# Editing a nanobody against a DUF982 protein

The target was a DUF982 domain-containing protein from Hyphomicrobiales.

Target sequence: MQQQDRPEASQIVWLTPVDLHIEGQGHRILRGPCDALCYLVHEWSSIHGLYYERAKQSCIEALHHTRCAEEARRDVLSAVEHSADQTSH

Starting nanobody, numbered sequentially: QVQLQESGGGSVQPGGSLTLSCAASGYNLEFYIFGWFRQAPGKENEGVAAINGLLGTTTYADSVKGRFTISRDNAKDTVYLRMNSLKPEDTAIYYCASVPMNRDIFREPQYWGQGTQVTVSS

Backbone model:
Amino acid sequence: MQQQDRPEASQIVWLTPVDLHIEGQGHRILRGPCDALCYLVHEWSSIHGLYYERAKQSCIEALHHTRCAEEARRDVLSAVEHSADQTSH
Amino acid sequence: QVQLQESGGGSVQPGGSLTLSCAASGYNLEFYIFGWFRQAPGKENEGVAAINGLLGTTTYADSVKGRFTISRDNAKDTVYLRMNSLKPEDTAIYYCASVPMNRDIFREPQYWGQGTQVTVSS
Repeated sequence: MQQQDRPEASQIVWLTPVDLHIEGQGHRILRGPCDALCYLVHEWSSIHGLYYERAKQSCIEALHHTRCAEEARRDVLSAVEHSADQTSH
Repeated sequence: QVQLQESGGGSVQPGGSLTLSCAASGYNLEFYIFGWFRQAPGKENEGVAAINGLLGTTTYADSVKGRFTISRDNAKDTVYLRMNSLKPEDTAIYYCASVPMNRDIFREPQYWGQGTQVTVSS
């Protein structure tokens, strides 16, 4: 009755977490759009290109339940793939 | 760079009301959870209420449920605690705190304001 209709943001998880290998830092595990949004906003060190902005927006929409969480996962992976975070030095 | 500053504290009689404000400079509220904590003399700090800055969802301690309301105004970068039906037991220094939105504010608050005194006396 009470909780199946209202999942919390931290309860939205991906079928497969995103495992980022950051040179010199080890692994960063993103379990869903909340973890990913925090990574993009608080820990991202590269420029904010088109893929970055798409990933950020997709995570926000997933947390509002207006986008499929797995679509947000793909957008996060695209942002990471098009970024040279760990190699831009 | 992020700063929290409380205001709105004061003295009030039992049954009265106060609204506390927490100005959050250097924040985009949408990426944080904000909370109010309080510490009465000789007692441990306790969580009172929290709000998710993105979703607006809220959590309250049982002792204040139905009497206190936490809210936010993103245009003013401000979080509020409206306190109604105040009791002497609510007397404390009230603190605003924040944490990145993927963290538990009641277990690992990260940034703190300096506090504002609320006194409820008969």

All structures and binding outcomes described here came from a model, and none was measured.

## p.Leu55Ile

The first candidate altered Leu55 in the binder's CDR2 loop, which lay against target Ala9, Leu63 and His64. Predicted affinity decreased, and the starting design remained the reference. The model could not place the candidate reliably. Isoleucine is similarly hydrophobic but branches nearer the backbone, so shape probably mattered here.

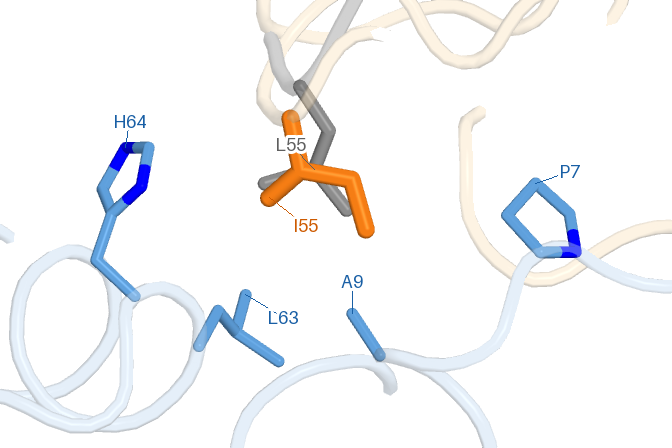
The p.Leu55Ile edit beside target Ala9, Leu63 and His64, with the old side chain gray, the new one orange and target residues blue. These views use one predicted model apiece and draw its polar contacts as dashes; the text follows the consensus of the predictions, so the two can differ.

## p.Gly53Val

Binder Gly53, also in CDR2, had no lasting contact with the target. Valine brought a predicted gain and was carried forward. It made no steady contact either, but binder Asn102 now packed against target Asp35, its hydrogen-bond partner. Replacing flexible glycine may have helped indirectly by restraining the loop.

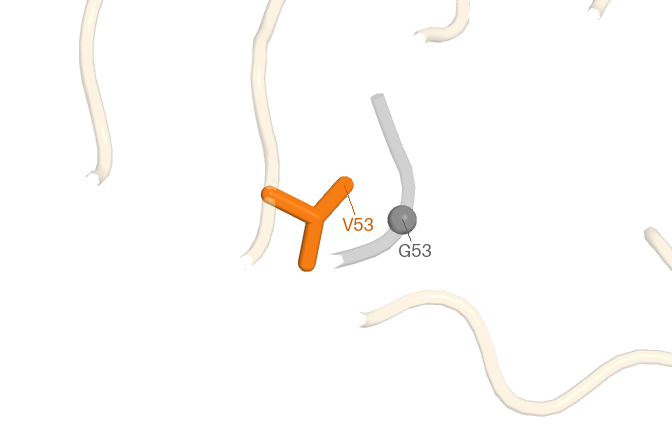
The p.Gly53Val edit, with no target residue near enough to draw.

## p.Phe31Ser, p.Tyr32Ile and p.Arg103Met

In CDR1, Phe31 touched target Leu37 and Val41 and made a backbone hydrogen bond to target His42, against which binder Tyr32 rested. Arg103 in CDR3 had no stable partner. The candidate scored far below the reference and had no dependable pose. Removing both aromatic rings was a plausible cause, although the edits were not separated.

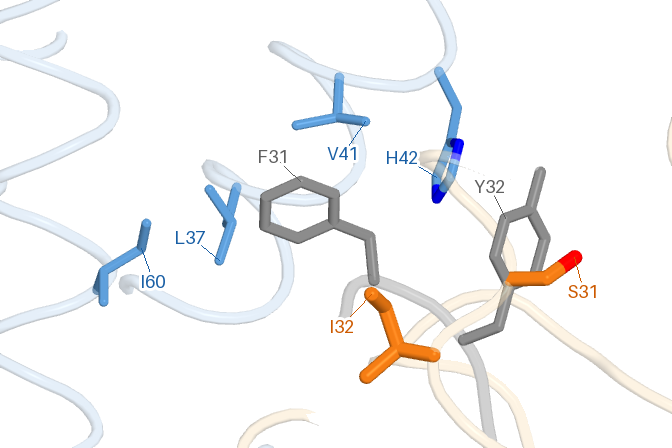
The p.Phe31Ser and p.Tyr32Ile edits laid onto the earlier pose, near target Leu37, Val41 and His42.

## p.Phe31Leu

Here binder Phe31 alone was replaced, at its contact with target Leu37, Val41 and His42. A large predicted loss followed, and the binding geometry became uncertain. Hydrophobicity alone seemed insufficient, perhaps because leucine lacks a broad, flat face to lay on the target helix.

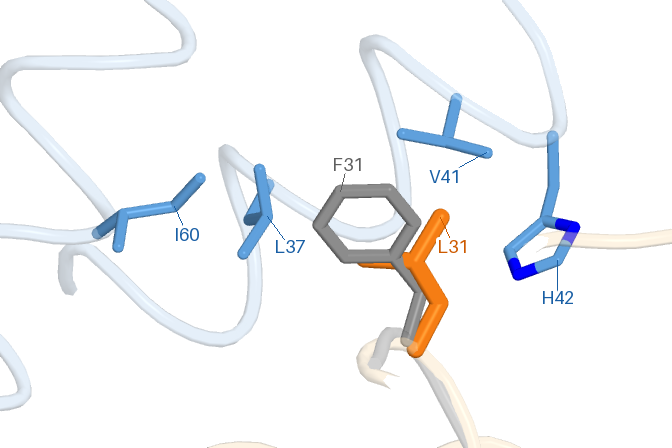
The p.Phe31Leu edit with target Leu37, Val41, His42 and Ile60.

## p.Asn52Ala, p.Pro100Gly and p.Asn102His

Asn52 in CDR2 grazed target Ala9, and Pro100 in CDR3 grazed target Cys38 and His42. Binder Asn102 sat against target Cys34, Asp35 and Cys38, hydrogen-bonding to the aspartate. This candidate ranked far lower, with no convincing placement. Disrupting that bond or loosening CDR3 with glycine could each have contributed.

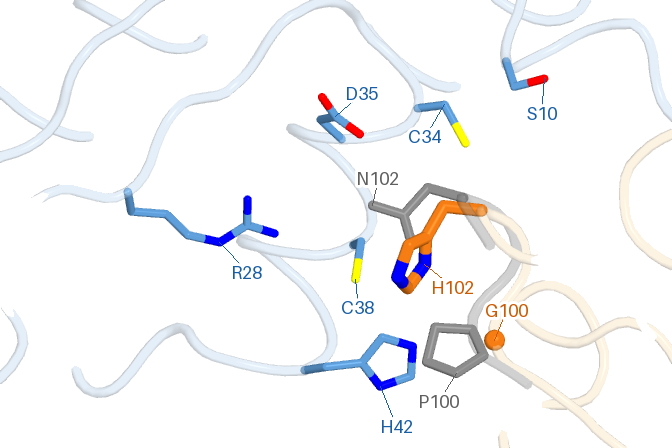
The p.Asn102His and p.Pro100Gly edits near target Cys34, Asp35, Cys38 and His42.

## p.Tyr32Phe, p.Leu55Asn and p.Asn102Val

These edits spanned all three binder loops: Tyr32 met target His42, Leu55 met target Ala9, Leu63 and His64, and Asn102 bonded to target Asp35. By the model, the candidate was far less likely to bind, and no clear pose emerged. Valine's side chain cannot hydrogen-bond and asparagine is a polar substitute for leucine, but no single edit could be blamed.

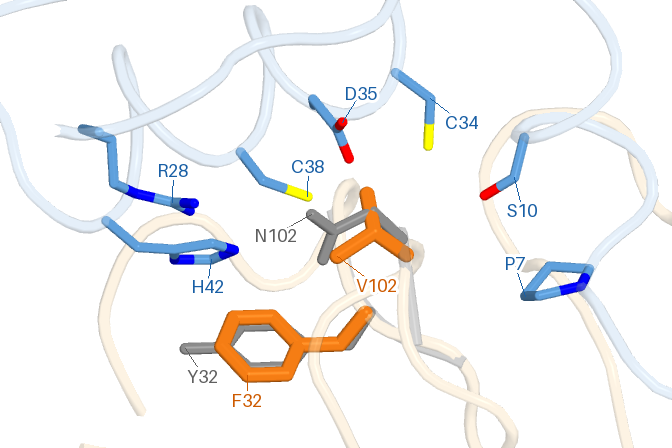
The p.Asn102Val and p.Tyr32Phe edits superimposed on the earlier pose, with target Cys34, Asp35, Cys38 and His42.

## p.Phe31Trp

Binder Phe31, lying on target Leu37 and Val41, was exchanged for tryptophan. Predicted affinity increased, and the candidate became the reference. Trp31 kept those contacts and the backbone hydrogen bond, while adding packing against target His42 and Ile60. Its larger ring system probably covered more of this mostly nonpolar helical surface.

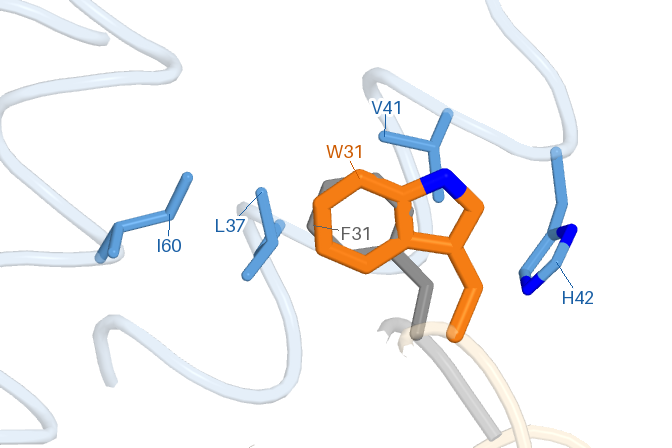
The p.Phe31Trp edit among target Leu37, Val41, His42 and Ile60.

## p.Leu54Arg

Leu54 in CDR2 leaned on target His64 in the reference. With arginine there, the candidate scored far below it and could not be positioned with confidence. A long, charged side chain may have been hard to accommodate where leucine had supplied compact, nonpolar packing.

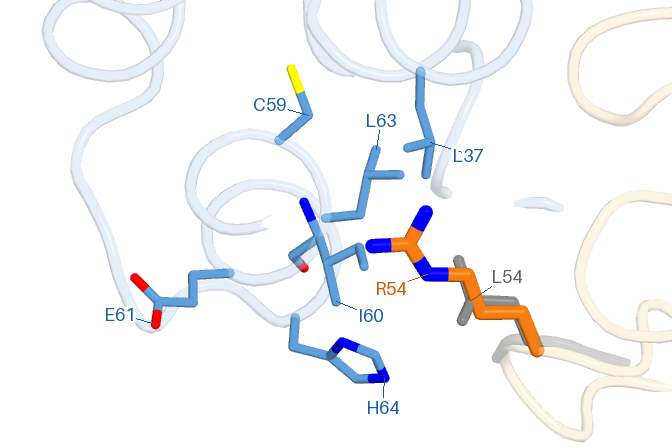
The p.Leu54Arg edit laid onto the earlier pose, near target Ile60, Glu61, Leu63 and His64.

## p.Asn52Met

Binder Asn52, which now only brushed target Pro7, was changed to methionine. Predicted affinity was essentially unchanged, so the reference stood. Met52 packed against target Pro7 and Ala9, suggesting that extra contact in this region was worth little by itself.

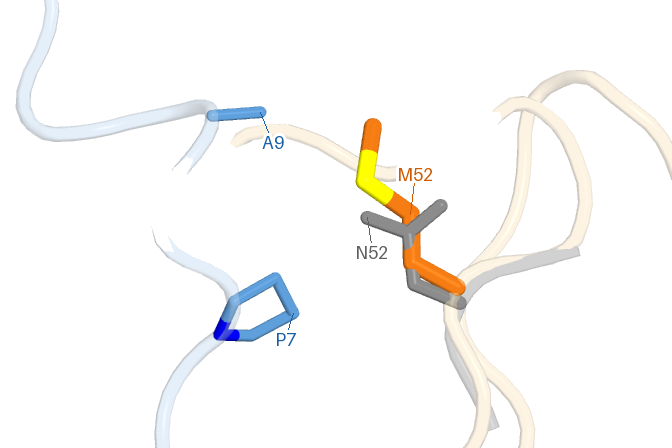
The p.Asn52Met edit beside target Pro7 and Ala9.

## p.Thr58Asn

Thr58 in CDR2 made no persistent target contact. Its replacement ranked lower and was dropped. Asn58 found no steady partner either, but binder Trp31 lost its backbone hydrogen bond to target His42, while binder Asn28 gained a bond to the backbone of target Val41. The edit may have shifted how the nanobody sat.

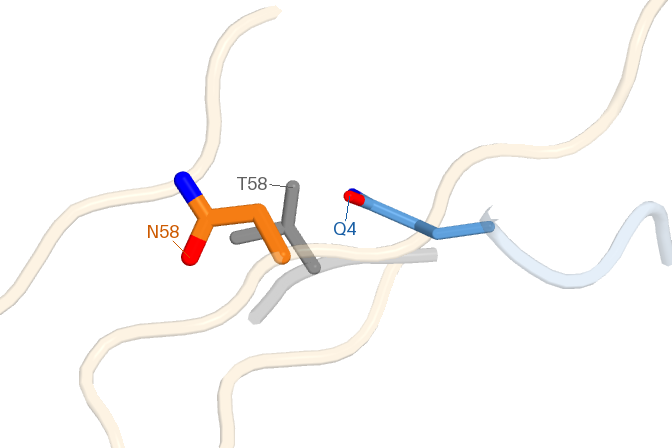
The p.Thr58Asn edit with target Gln4.

## p.Trp31His

Histidine took the place of binder Trp31, which covered target Leu37, Val41, His42 and Ile60. The predicted loss was large, and no reliable complex was found. Histidine is aromatic but smaller and more polar, so the site appeared to need a ring that was both broad and hydrophobic.

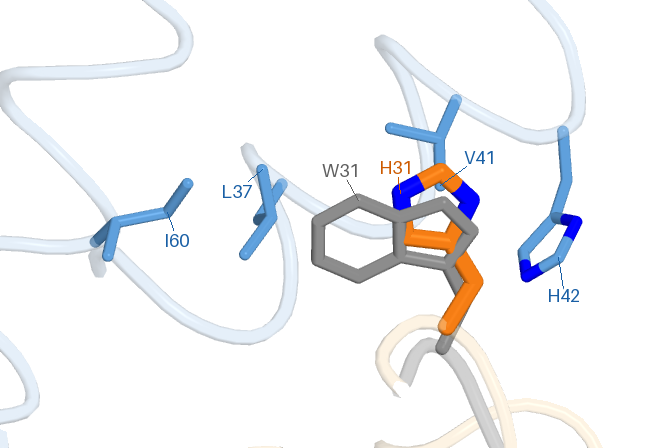
The p.Trp31His edit facing target Leu37, Val41, His42 and Ile60.

## p.Asn28Asp, p.Tyr32Trp and p.Asn52Met

In CDR1, Asn28 had no steady contact and Tyr32 rested on target His42; in CDR2, Asn52 skimmed target Pro7. The candidate scored above the reference and replaced it, carrying all three edits forward.

Binder Asp28 remained without a partner, Trp32 kept the contact with target His42, and Met52 reached target Ala9. Binder Trp31 traded its packing on target His42 for target Lys56 but retained the hydrogen bond. Since p.Asn52Met alone had been neutral, the gain probably involved one or both CDR1 edits, possibly together with the methionine.

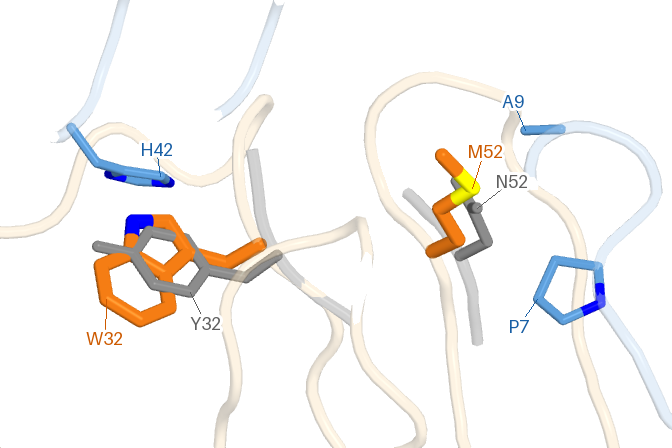
The p.Tyr32Trp and p.Asn52Met edits with target Pro7, Ala9 and His42.

## p.Leu55Trp, p.Thr59Glu and p.Pro100Gly

Binder Leu55 contacted target Leu63 and His64, Thr59 in CDR2 had no regular partner, and binder Pro100 lightly touched target Cys38 and His42. Predicted affinity decreased sharply, leaving the pose unresolved. Tryptophan may have crowded the leucine's site, though the added charge or a more flexible CDR3 could also have been responsible.

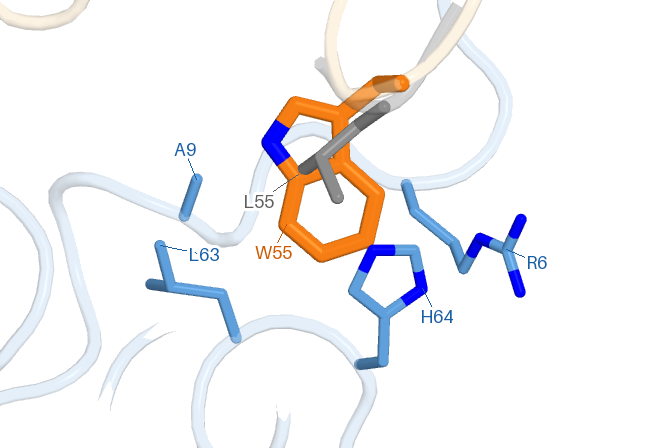
The p.Leu55Trp edit near target Arg6, Ala9, Leu63 and His64.

## p.Trp31Phe, p.Trp32Leu and p.Met52Asp

Binder Trp31 spanned target Leu37, Val41, Lys56 and Ile60, while binder Trp32 and Met52 met target His42 and Ala9, respectively. The candidate ranked far lower than the reference.

Phe31 preserved the packing but lost the backbone hydrogen bond to target His42, and Leu32 and Asp52 scarcely reached their partners. Binder Met101 moved from target Leu37 and Cys38 to Cys34. New contacts from binder Asp28 to target Val41 and binder Leu55 to target Ala9 apparently could not offset the looser fit.

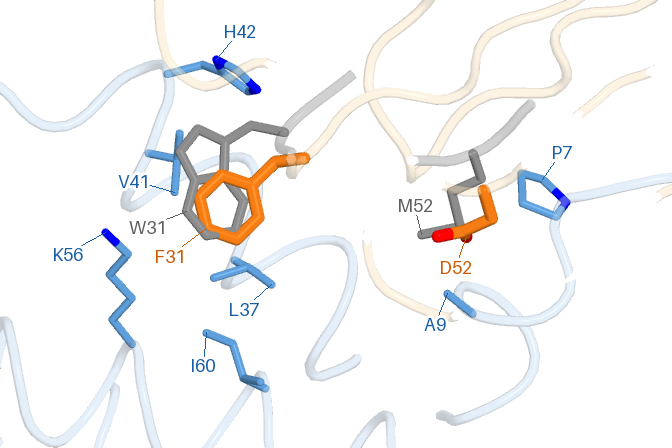
The p.Trp31Phe and p.Met52Asp edits with target Ala9, Leu37, Val41, His42, Lys56 and Ile60.

## p.Pro100Ser

Pro100 in CDR3 made only glancing contact with target Cys38 and His42. Serine left the candidate less likely to bind, by the model, and was not kept. The same light contacts persisted and did not explain the result; proline's rigid backbone may have helped shape the loop.

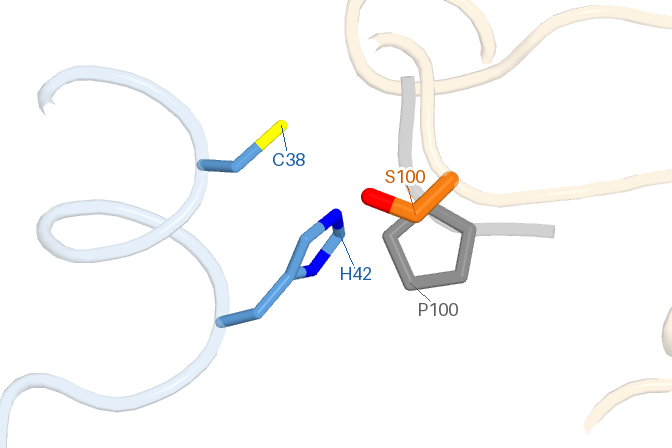
The p.Pro100Ser edit beside target Cys38 and His42.

## p.Leu54Ala, p.Leu55Arg and p.Asn102Gln

Binder Leu54 and Leu55 together covered target Leu63 and His64, while binder Asn102 engaged target Cys34, Asp35 and Cys38. Replacing all three produced a large predicted loss and no trustworthy pose. Reduced nonpolar packing, a new charge or an amide too long for the original hydrogen bond might each have played a part.

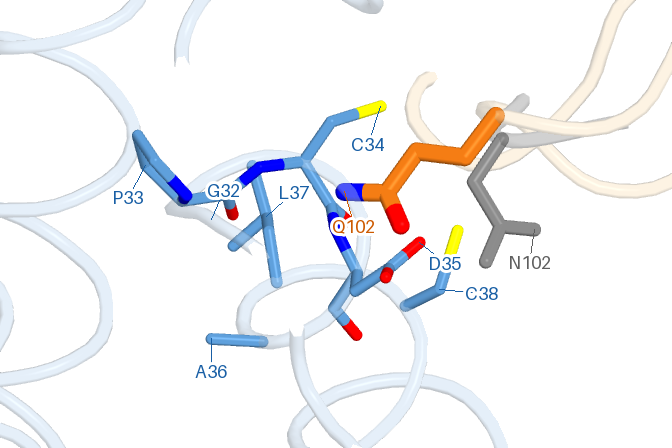
The p.Asn102Gln edit superimposed on the earlier pose, near target Cys34, Asp35 and Cys38.

## The final design and what the target favored

The best design combined p.Asn28Asp, p.Phe31Trp, p.Tyr32Trp, p.Asn52Met and p.Gly53Val. It ranked far higher than the starting nanobody, and its interface was predicted with moderate confidence.

Final sequence: QVQLQESGGGSVQPGGSLTLSCAASGYDLEWWIFGWFRQAPGKENEGVAAIMVLLGTTTYADSVKGRFTISRDNAKDTVYLRMNSLKPEDTAIYYCASVPMNRDIFREPQYWGQGTQVTVSS

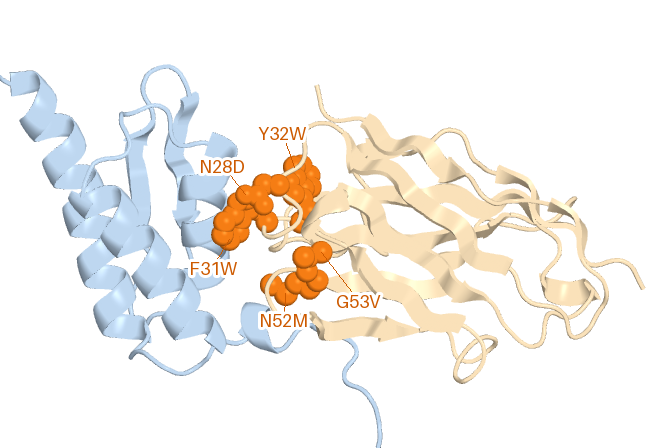
The final complex, with the target pale blue, the binder pale orange and side chains that differ from the start as orange spheres.

The predictions favored a large hydrophobic aromatic at binder position 31, ideally tryptophan, covering target Leu37, Val41, Lys56 and Ile60 with a backbone hydrogen bond to His42. They also favored leucines at binder positions 54 and 55, against target Leu63 and His64. An aromatic at binder position 32 beside target His42, and binder Asn102 bonded to target Asp35, looked useful but were varied only in combinations. Binder Met101, on target Leu37 and Cys38, was never edited.

Around these contacts, the model preferred binder Val53, Thr58 and Pro100, perhaps for loop shape. It disfavored leucine or histidine at position 31, arginine at 54 and even the conservative isoleucine at 55.